The target is an RNA-binding S4 domain-containing protein from Candidatus Woesearchaeota.

Target sequence: MCRMHIELNVFLKIMNLANSGGEAKQLIKSGSIKVNAEIETRNKKKLVAGDVVEFEGTNFIVKEEHCQQS

Starting binder sequence: QPEQQEIIIIIIFLQNLINIINRIIIRLTRRQRRRRRRRRRREETTTRINRIIIILKRIKIALIKIIARLEEQLERLA

Every structure and every effect on binding here is computed, not measured, and rests on a prediction model's judgment of the interface.

## Design 1

Our baseline is the starting binder, and we give it R39A/K57Y/I64M. Its R39 sits in a loop, with no lasting target contact. On its second helix, K57 lies against target N19 and forms a salt bridge with target E23, while I64 rests on target N16, L17 and F60.

Predicted binding is sharply reduced. The binder can no longer be placed reliably, so we have no new contacts to read and cannot yet tell which mutation matters.

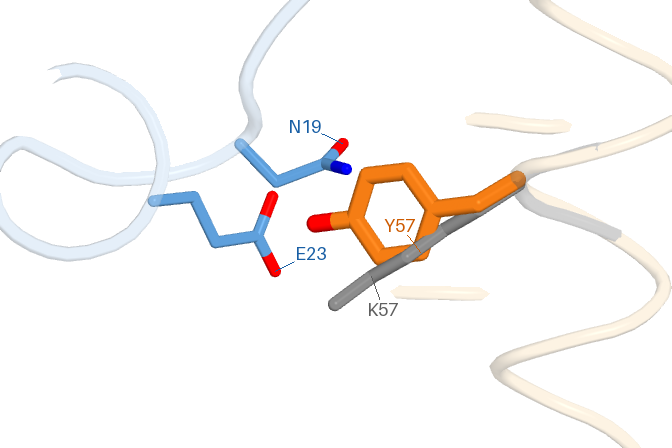
K57Y is overlaid on the earlier pose, with the old side chain gray, the new one orange, and target N19 and E23 blue. In every panel, a dashed line is a polar contact in that particular model; the text follows the consensus of the predictions, so the two can differ.

## Design 2

Now take just R39A/K57Y, changing the same loop arginine and the lysine paired with target E23, but leaving binder I64 alone.

Again, predicted affinity is far lower, and the placement is uncertain. So the loss does not require I64M. Tyrosine is the likelier cause, since it cannot supply the positive charge for that salt bridge.

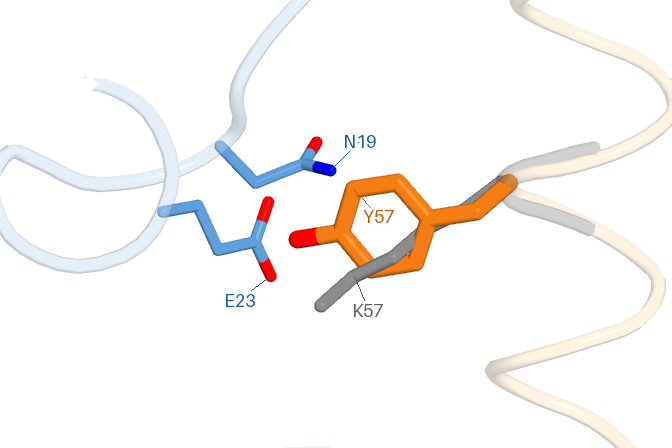
K57Y appears on the earlier pose beside target N19 and E23.

## Design 3

K57Q/R58H changes two neighbors on the binder's second helix, which form salt bridges with target E23 and E56, respectively.

The calculation strongly disfavors the pair and finds no dependable pose. Glutamine is neutral and histidine mostly so, which suggests that polarity alone cannot replace charge opposite these glutamates.

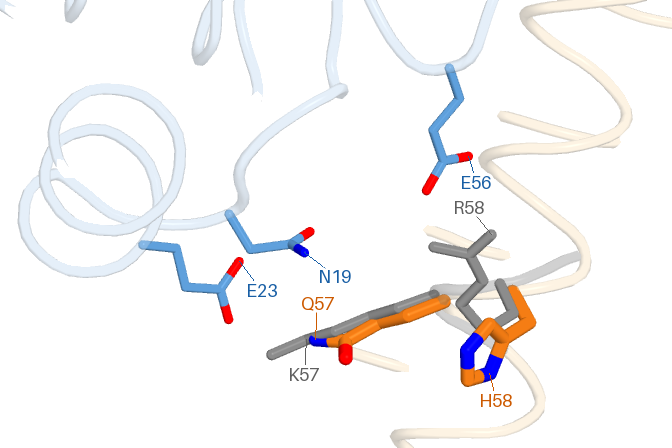
K57Q/R58H is laid over the earlier pose with target N19, E23 and E56.

## Design 4

Farther along that helix comes I61S/A68T/E71D. Binder I61 leans on target F55, binder A68 on target F60, and binder E71 just grazes target K63.

This combination is predicted to impair binding severely. No clear arrangement emerges, but putting hydroxyl groups against two phenylalanines plausibly spoils a hydrophobic patch.

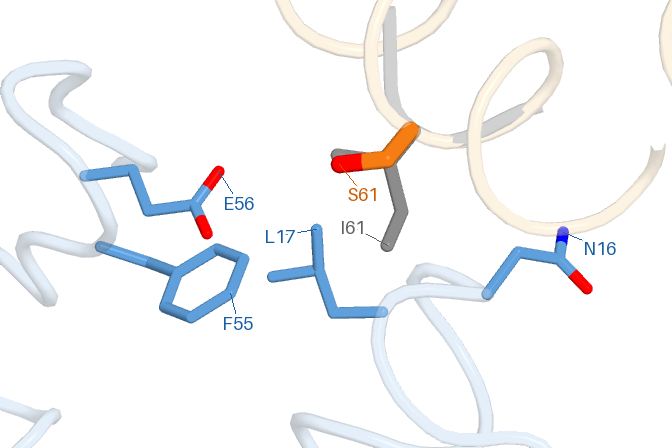
I61S is superimposed on the earlier pose among target N16, L17, F55 and E56.

## Design 5

I18Y/K57F/K65L involves both binder helices. On the first, I18 brushes target N16. On the second, K57 pairs with target E23, while K65 pairs with target E56 and lies against target T58.

Predicted binding is greatly reduced, and the contacts cannot be trusted. The hydrophobic replacements probably fail to make up for two missing salt bridges.

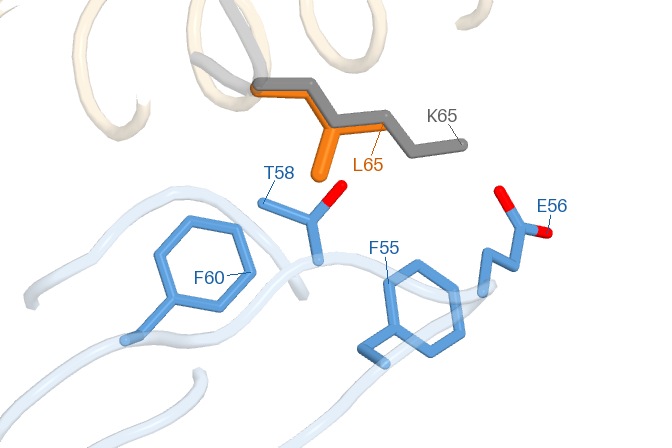
K65L is shown on the earlier pose with target F55, E56, T58 and F60.

## Design 6

K57L/I61W/K65Y replaces those same two lysines, along with the isoleucine that meets target F55.

Predicted affinity is lower, though the drop is less drastic than in the preceding designs. Tryptophan offers more hydrophobic surface, but without a reliable pose we cannot say whether it offsets any of the lost charge pairing.

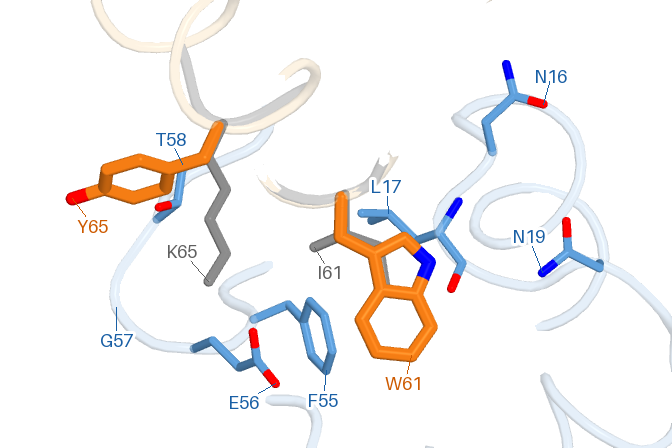
K65Y/I61W is overlaid on the earlier pose near target residues including L17, F55, E56 and T58.

## Design 7

Next is I8R/I64M/E72N. Binder I8, on the first helix, and E72, on the second, have no consistent target partners. Binder I64 sits against target N16, L17 and F60.

Predicted binding is greatly improved, and all three mutations enter the baseline. Binder M64 now lies on target M15 and N16, binder N72 lightly touches target N59 and I61, and the binder's unchanged R69 gains a hydrogen bond to target T58. Flexible methionine may let the helix settle better than branched isoleucine does. Still, we cannot credit it alone, and it does not rescue design 1.

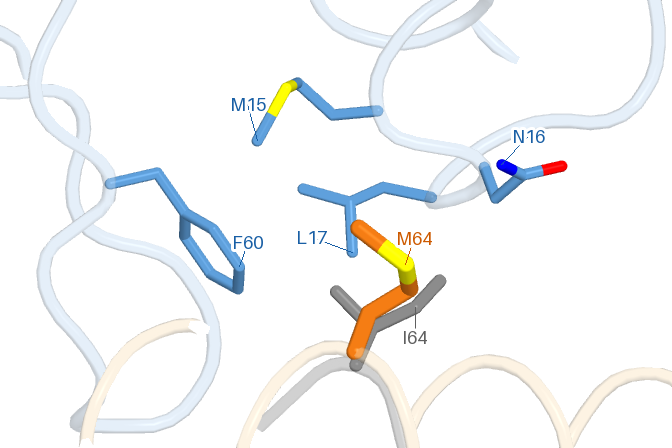
I64M is shown with target M15, N16, L17 and F60.

## Design 8

On this baseline we try T46S/K57Y, both in the second helix. Binder T46 has no regular partner on the target, and binder K57 still meets target N19 and E23.

The pair is heavily disfavored by the calculation, with no settled placement. Tyrosine now accompanies a loss alongside a different mutation, strengthening the inference that the lysine matters.

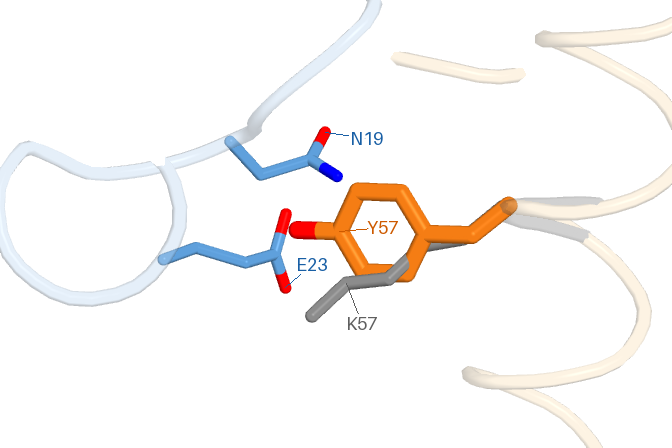
K57Y is placed on the earlier pose next to target N19 and E23.

## Design 9

Consider N22Q/R69K/E71L. From the binder's first helix, N22 hydrogen-bonds to target N16. From its second, R69 hydrogen-bonds to target T58 and E71 skims target K63.

Predicted affinity is much lower, and the pose becomes doubtful. Two of these mutations look conservative, but hydrogen bonds depend on reach and direction, so even a similar side chain might break one. Losing the glutamate could also contribute.

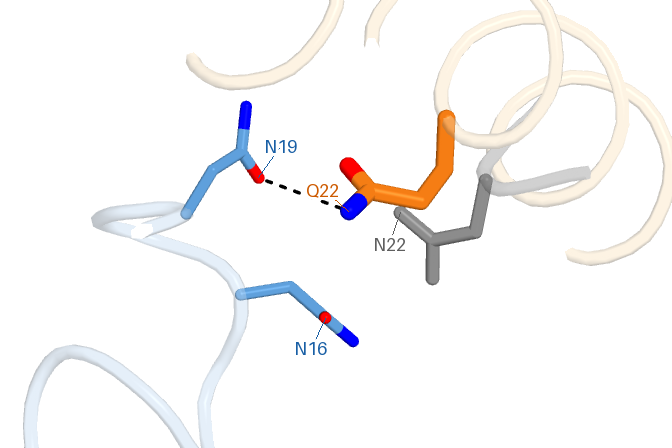
N22Q appears beside target N16 and N19.

## Design 10

I55R/A62E puts charges at two positions on the binder's second helix, neither in sustained contact with the target.

The calculation favors this design, and both mutations are carried forward. Binder R55 finds no stable partner, while binder E62 sits near the like-charged target E56, which would normally be unfavorable. The contacts do not explain the gain.

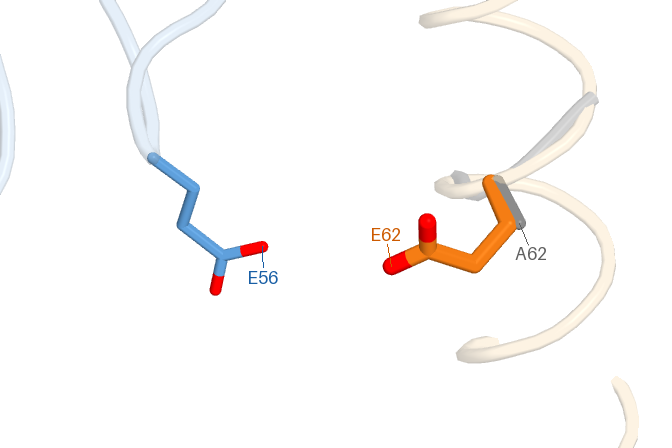
A62E is shown with target E56.

## Design 11

K60R/M64K/K65P changes the middle of that helix. Binder K60 rests on target N16 and hydrogen-bonds to target N19. Binder M64 contacts target M15 and N16, and binder K65 lies along target E56 and T58, forming a salt bridge with the glutamate.

These mutations are predicted to impair binding badly, leaving no trustworthy interface. Proline tends to disrupt helices, and a charge in place of methionine may add to the cost.

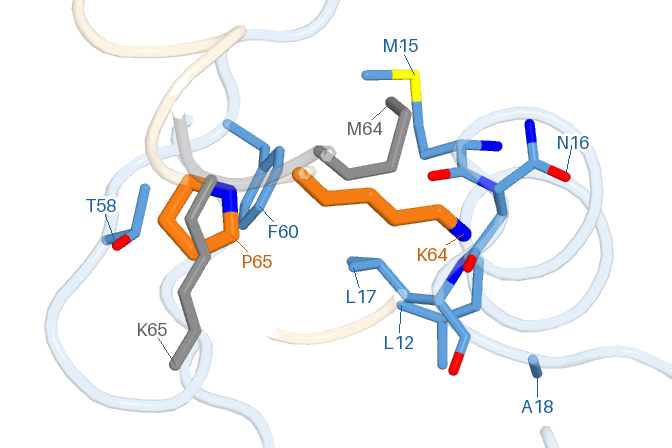
K65P/M64K is laid onto the earlier pose near target residues including M15, N16, T58 and F60.

## Design 12

In E43T/T47R/K57Y, the binder's loop residue E43 and second-helix T47 lack persistent target contacts, while its K57 engages target N19 and E23.

Predicted binding is steeply reduced, with the placement unresolved. The lost salt bridge is again the simplest reading, and an arginine added elsewhere apparently cannot stand in for it.

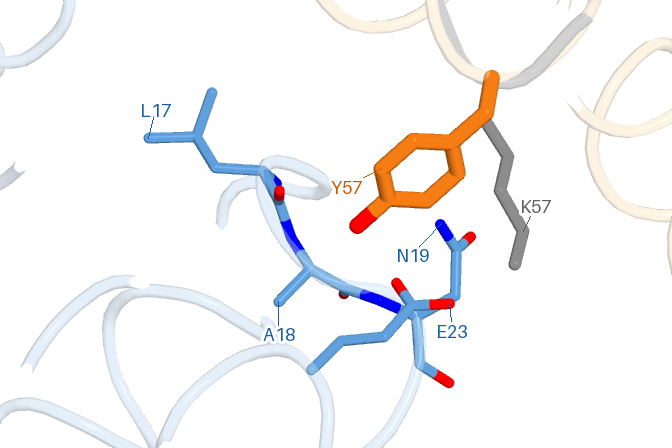
K57Y is overlaid on the earlier pose with target L17, A18, N19 and E23.

## Design 13

R58F/A68V/N72S alters three second-helix contacts. Binder R58 pairs with target E56, binder A68 meets target F60, and binder N72 now hydrogen-bonds to the backbone of target N59.

Predicted affinity is lower, and this time we can inspect the interface. Binder V68 touches target T58 and F60, but binder F58 and S72 hold no lasting contacts, and binder K65 loses its packing against target E56. Valine's extra contact seems too little to repay those losses.

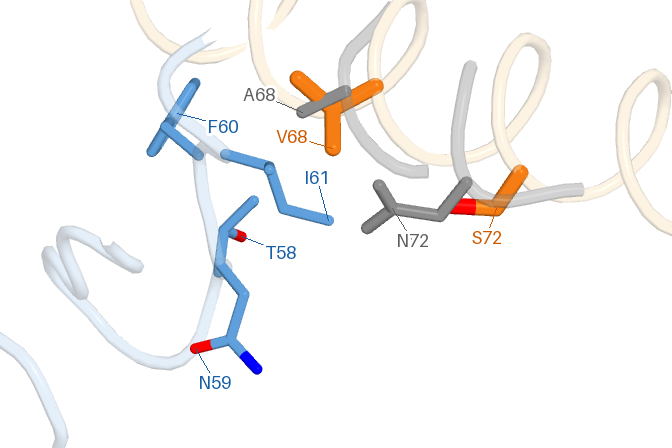
A68V/N72S appears with target T58, N59, F60 and I61.

## Design 14

K57L/K60P/K65R replaces three binder lysines. The first reaches target N19 and E23, the second target N16 and N19, and the third target E56 and T58.

The calculation strongly disfavors the result and gives no convincing pose. Arginine keeps its position's charge, so suspicion falls more on the lost pairing with target E23 and on proline within the helix.

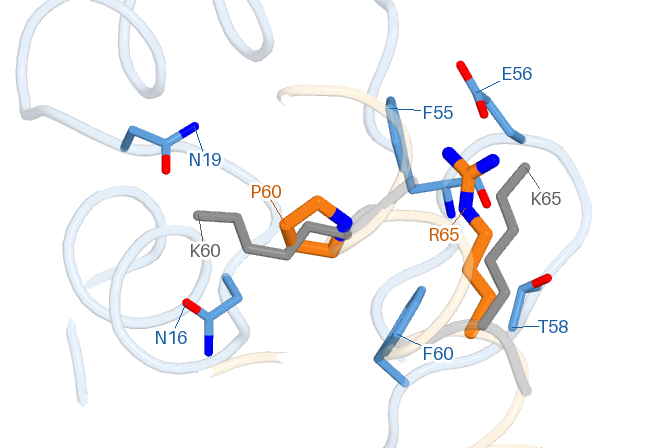
K65R/K60P is superimposed on the earlier pose near target residues including N16, N19, E56 and T58.

## Design 15

With R58M/K60H/M64R, we change the binder's arginine paired with target E56, its lysine bonded to target N19, and its methionine against target M15 and N16.

Predicted binding is reduced by a wide margin, and the new contacts are uncertain. Two polar links are at risk, and, as in design 11, a positive charge may fit poorly where methionine sits.

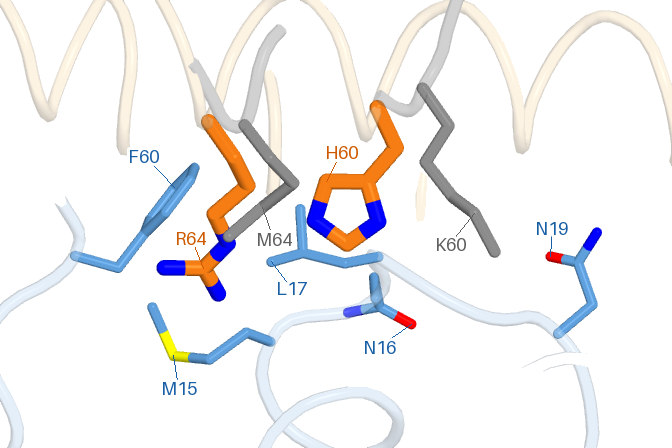
M64R/K60H is shown among target M15, N16, L17, N19 and F60.

## Design 16

Now comes N22Q/I25F/K65H. On the binder's first helix, N22 hydrogen-bonds to target N16 and I25 grazes target N19. On its second, K65 contacts target E56 and T58.

Here predicted affinity is far lower, with no well-defined pose. Both designs containing N22Q fare poorly, but neither isolates it. The bulky phenylalanine or the loss of lysine's charge could equally be responsible.

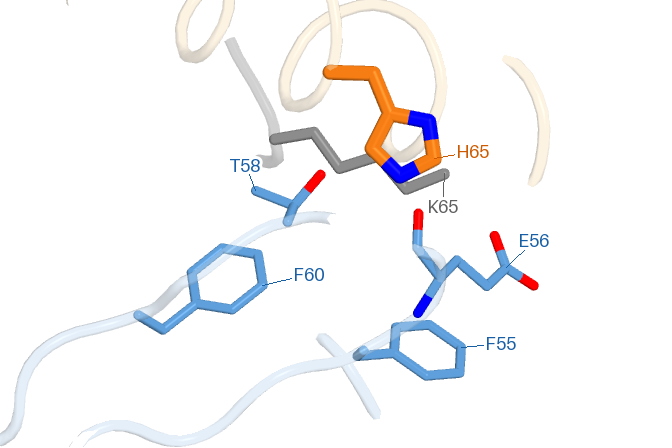
K65H appears beside target F55, E56, T58 and F60.

## Design 17

In I18V/E43T/T46S, the binder's first-helix I18 now rests against target N16. Its E43, in the loop, and T46, in the second helix, have no regular target contact.

This design is predicted to improve binding and becomes the baseline. Binder V18 keeps the contact with target N16, while binder T43 and S46 remain unengaged. The smaller valine seems sufficient, but no new contact accounts for the improvement.

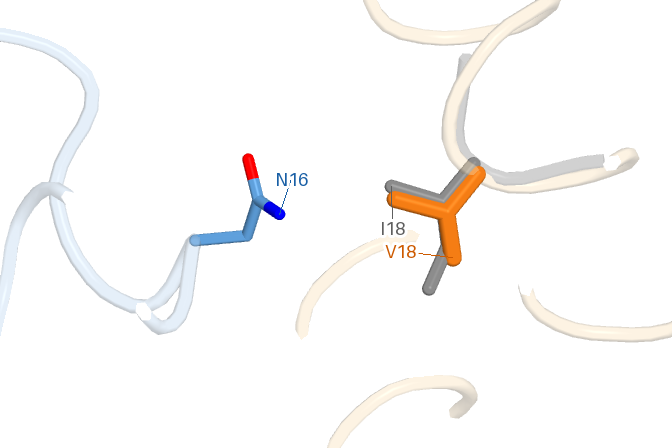
I18V is shown next to target N16.

## Design 18

K57E/R58E/K60E reverses three charges on the second helix. The original side chains form salt bridges with target E23 and E56 and a hydrogen bond with target N19, respectively.

Predicted binding is drastically reduced, and the binder has no secure placement. Acids would now face the target's acids, so repulsion probably replaces attraction.

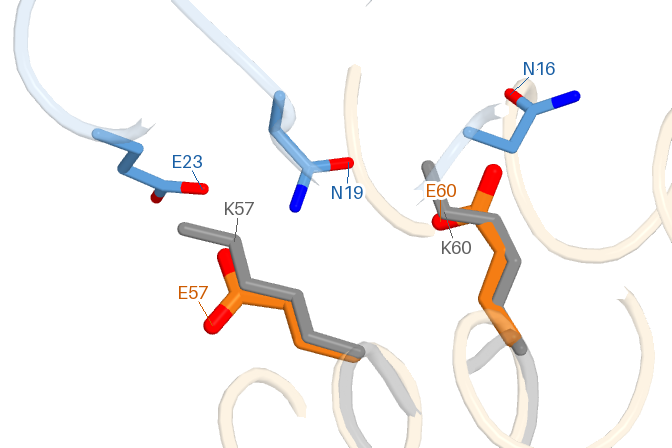
K57E/K60E is laid over the earlier pose with target N16, N19 and E23.

## Design 19

Take I61F/R69Q/E71R, on the same helix. In this baseline, binder I61 only brushes target N16, L17, F55 and E56. Binder R69 hydrogen-bonds to target T58, and binder E71 has a salt bridge with target K63.

The set is strongly disfavored by the calculation, leaving no reliable contacts to examine. Arginine may repel the target lysine, glutamine may fall short of the threonine, and phenylalanine may crowd its neighbors.

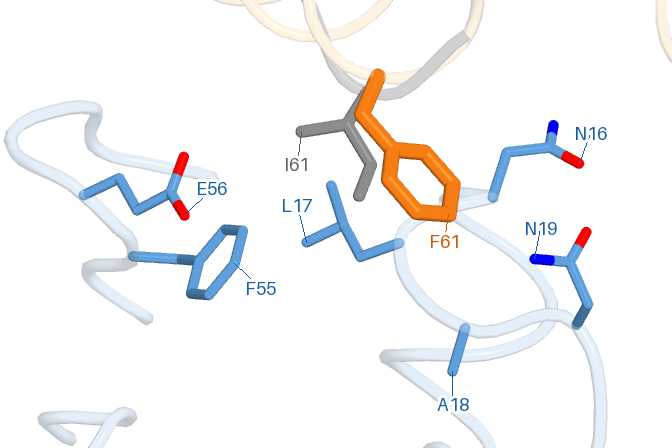
I61F is overlaid on the earlier pose near target residues including N16, L17, F55 and E56.

## What the predictions favor

The best overall is design 17, with predicted binding greatly improved over the start. It carries I8R/I18V/E43T/T46S/I55R/A62E/I64M/E72N.

Final sequence: QPEQQEIRIIIIFLQNLVNIINRIIIRLTRRQRRRRRRRRRRTETSTRINRIIIRLKRIKIELMKIIARLENQLERLA

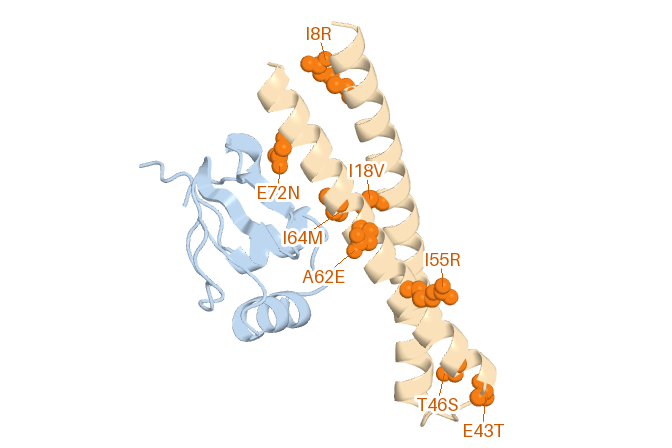
The final complex shows the target in pale blue and the binder in pale orange, with side chains that differ from the start as orange spheres.

So what does this target want? The predictions favor a binder whose second helix matches the target's charges: K57 opposite target E23, R58 and K65 opposite target E56, and E71 opposite target K63. They also favor keeping the binder's hydrogen bonds, from N22 to target N16, K60 to target N19, R69 to target T58, and N72 to the backbone of target N59.

Among these polar links, the favored binder uses nonpolar side chains without rings: V18 against target N16, M64 against target M15 and N16, and A68 against target F60, with isoleucine retained at binder position 61.

Because every design changes several residues, the advice for any one position remains an inference. With that caution, the predictions favor avoiding prolines in the contact helix, positive charge at binder position 64, and polar replacements facing the target's phenylalanines. Most consistently, they disfavor neutralizing or reversing the binder's positive charges opposite target E23 and E56.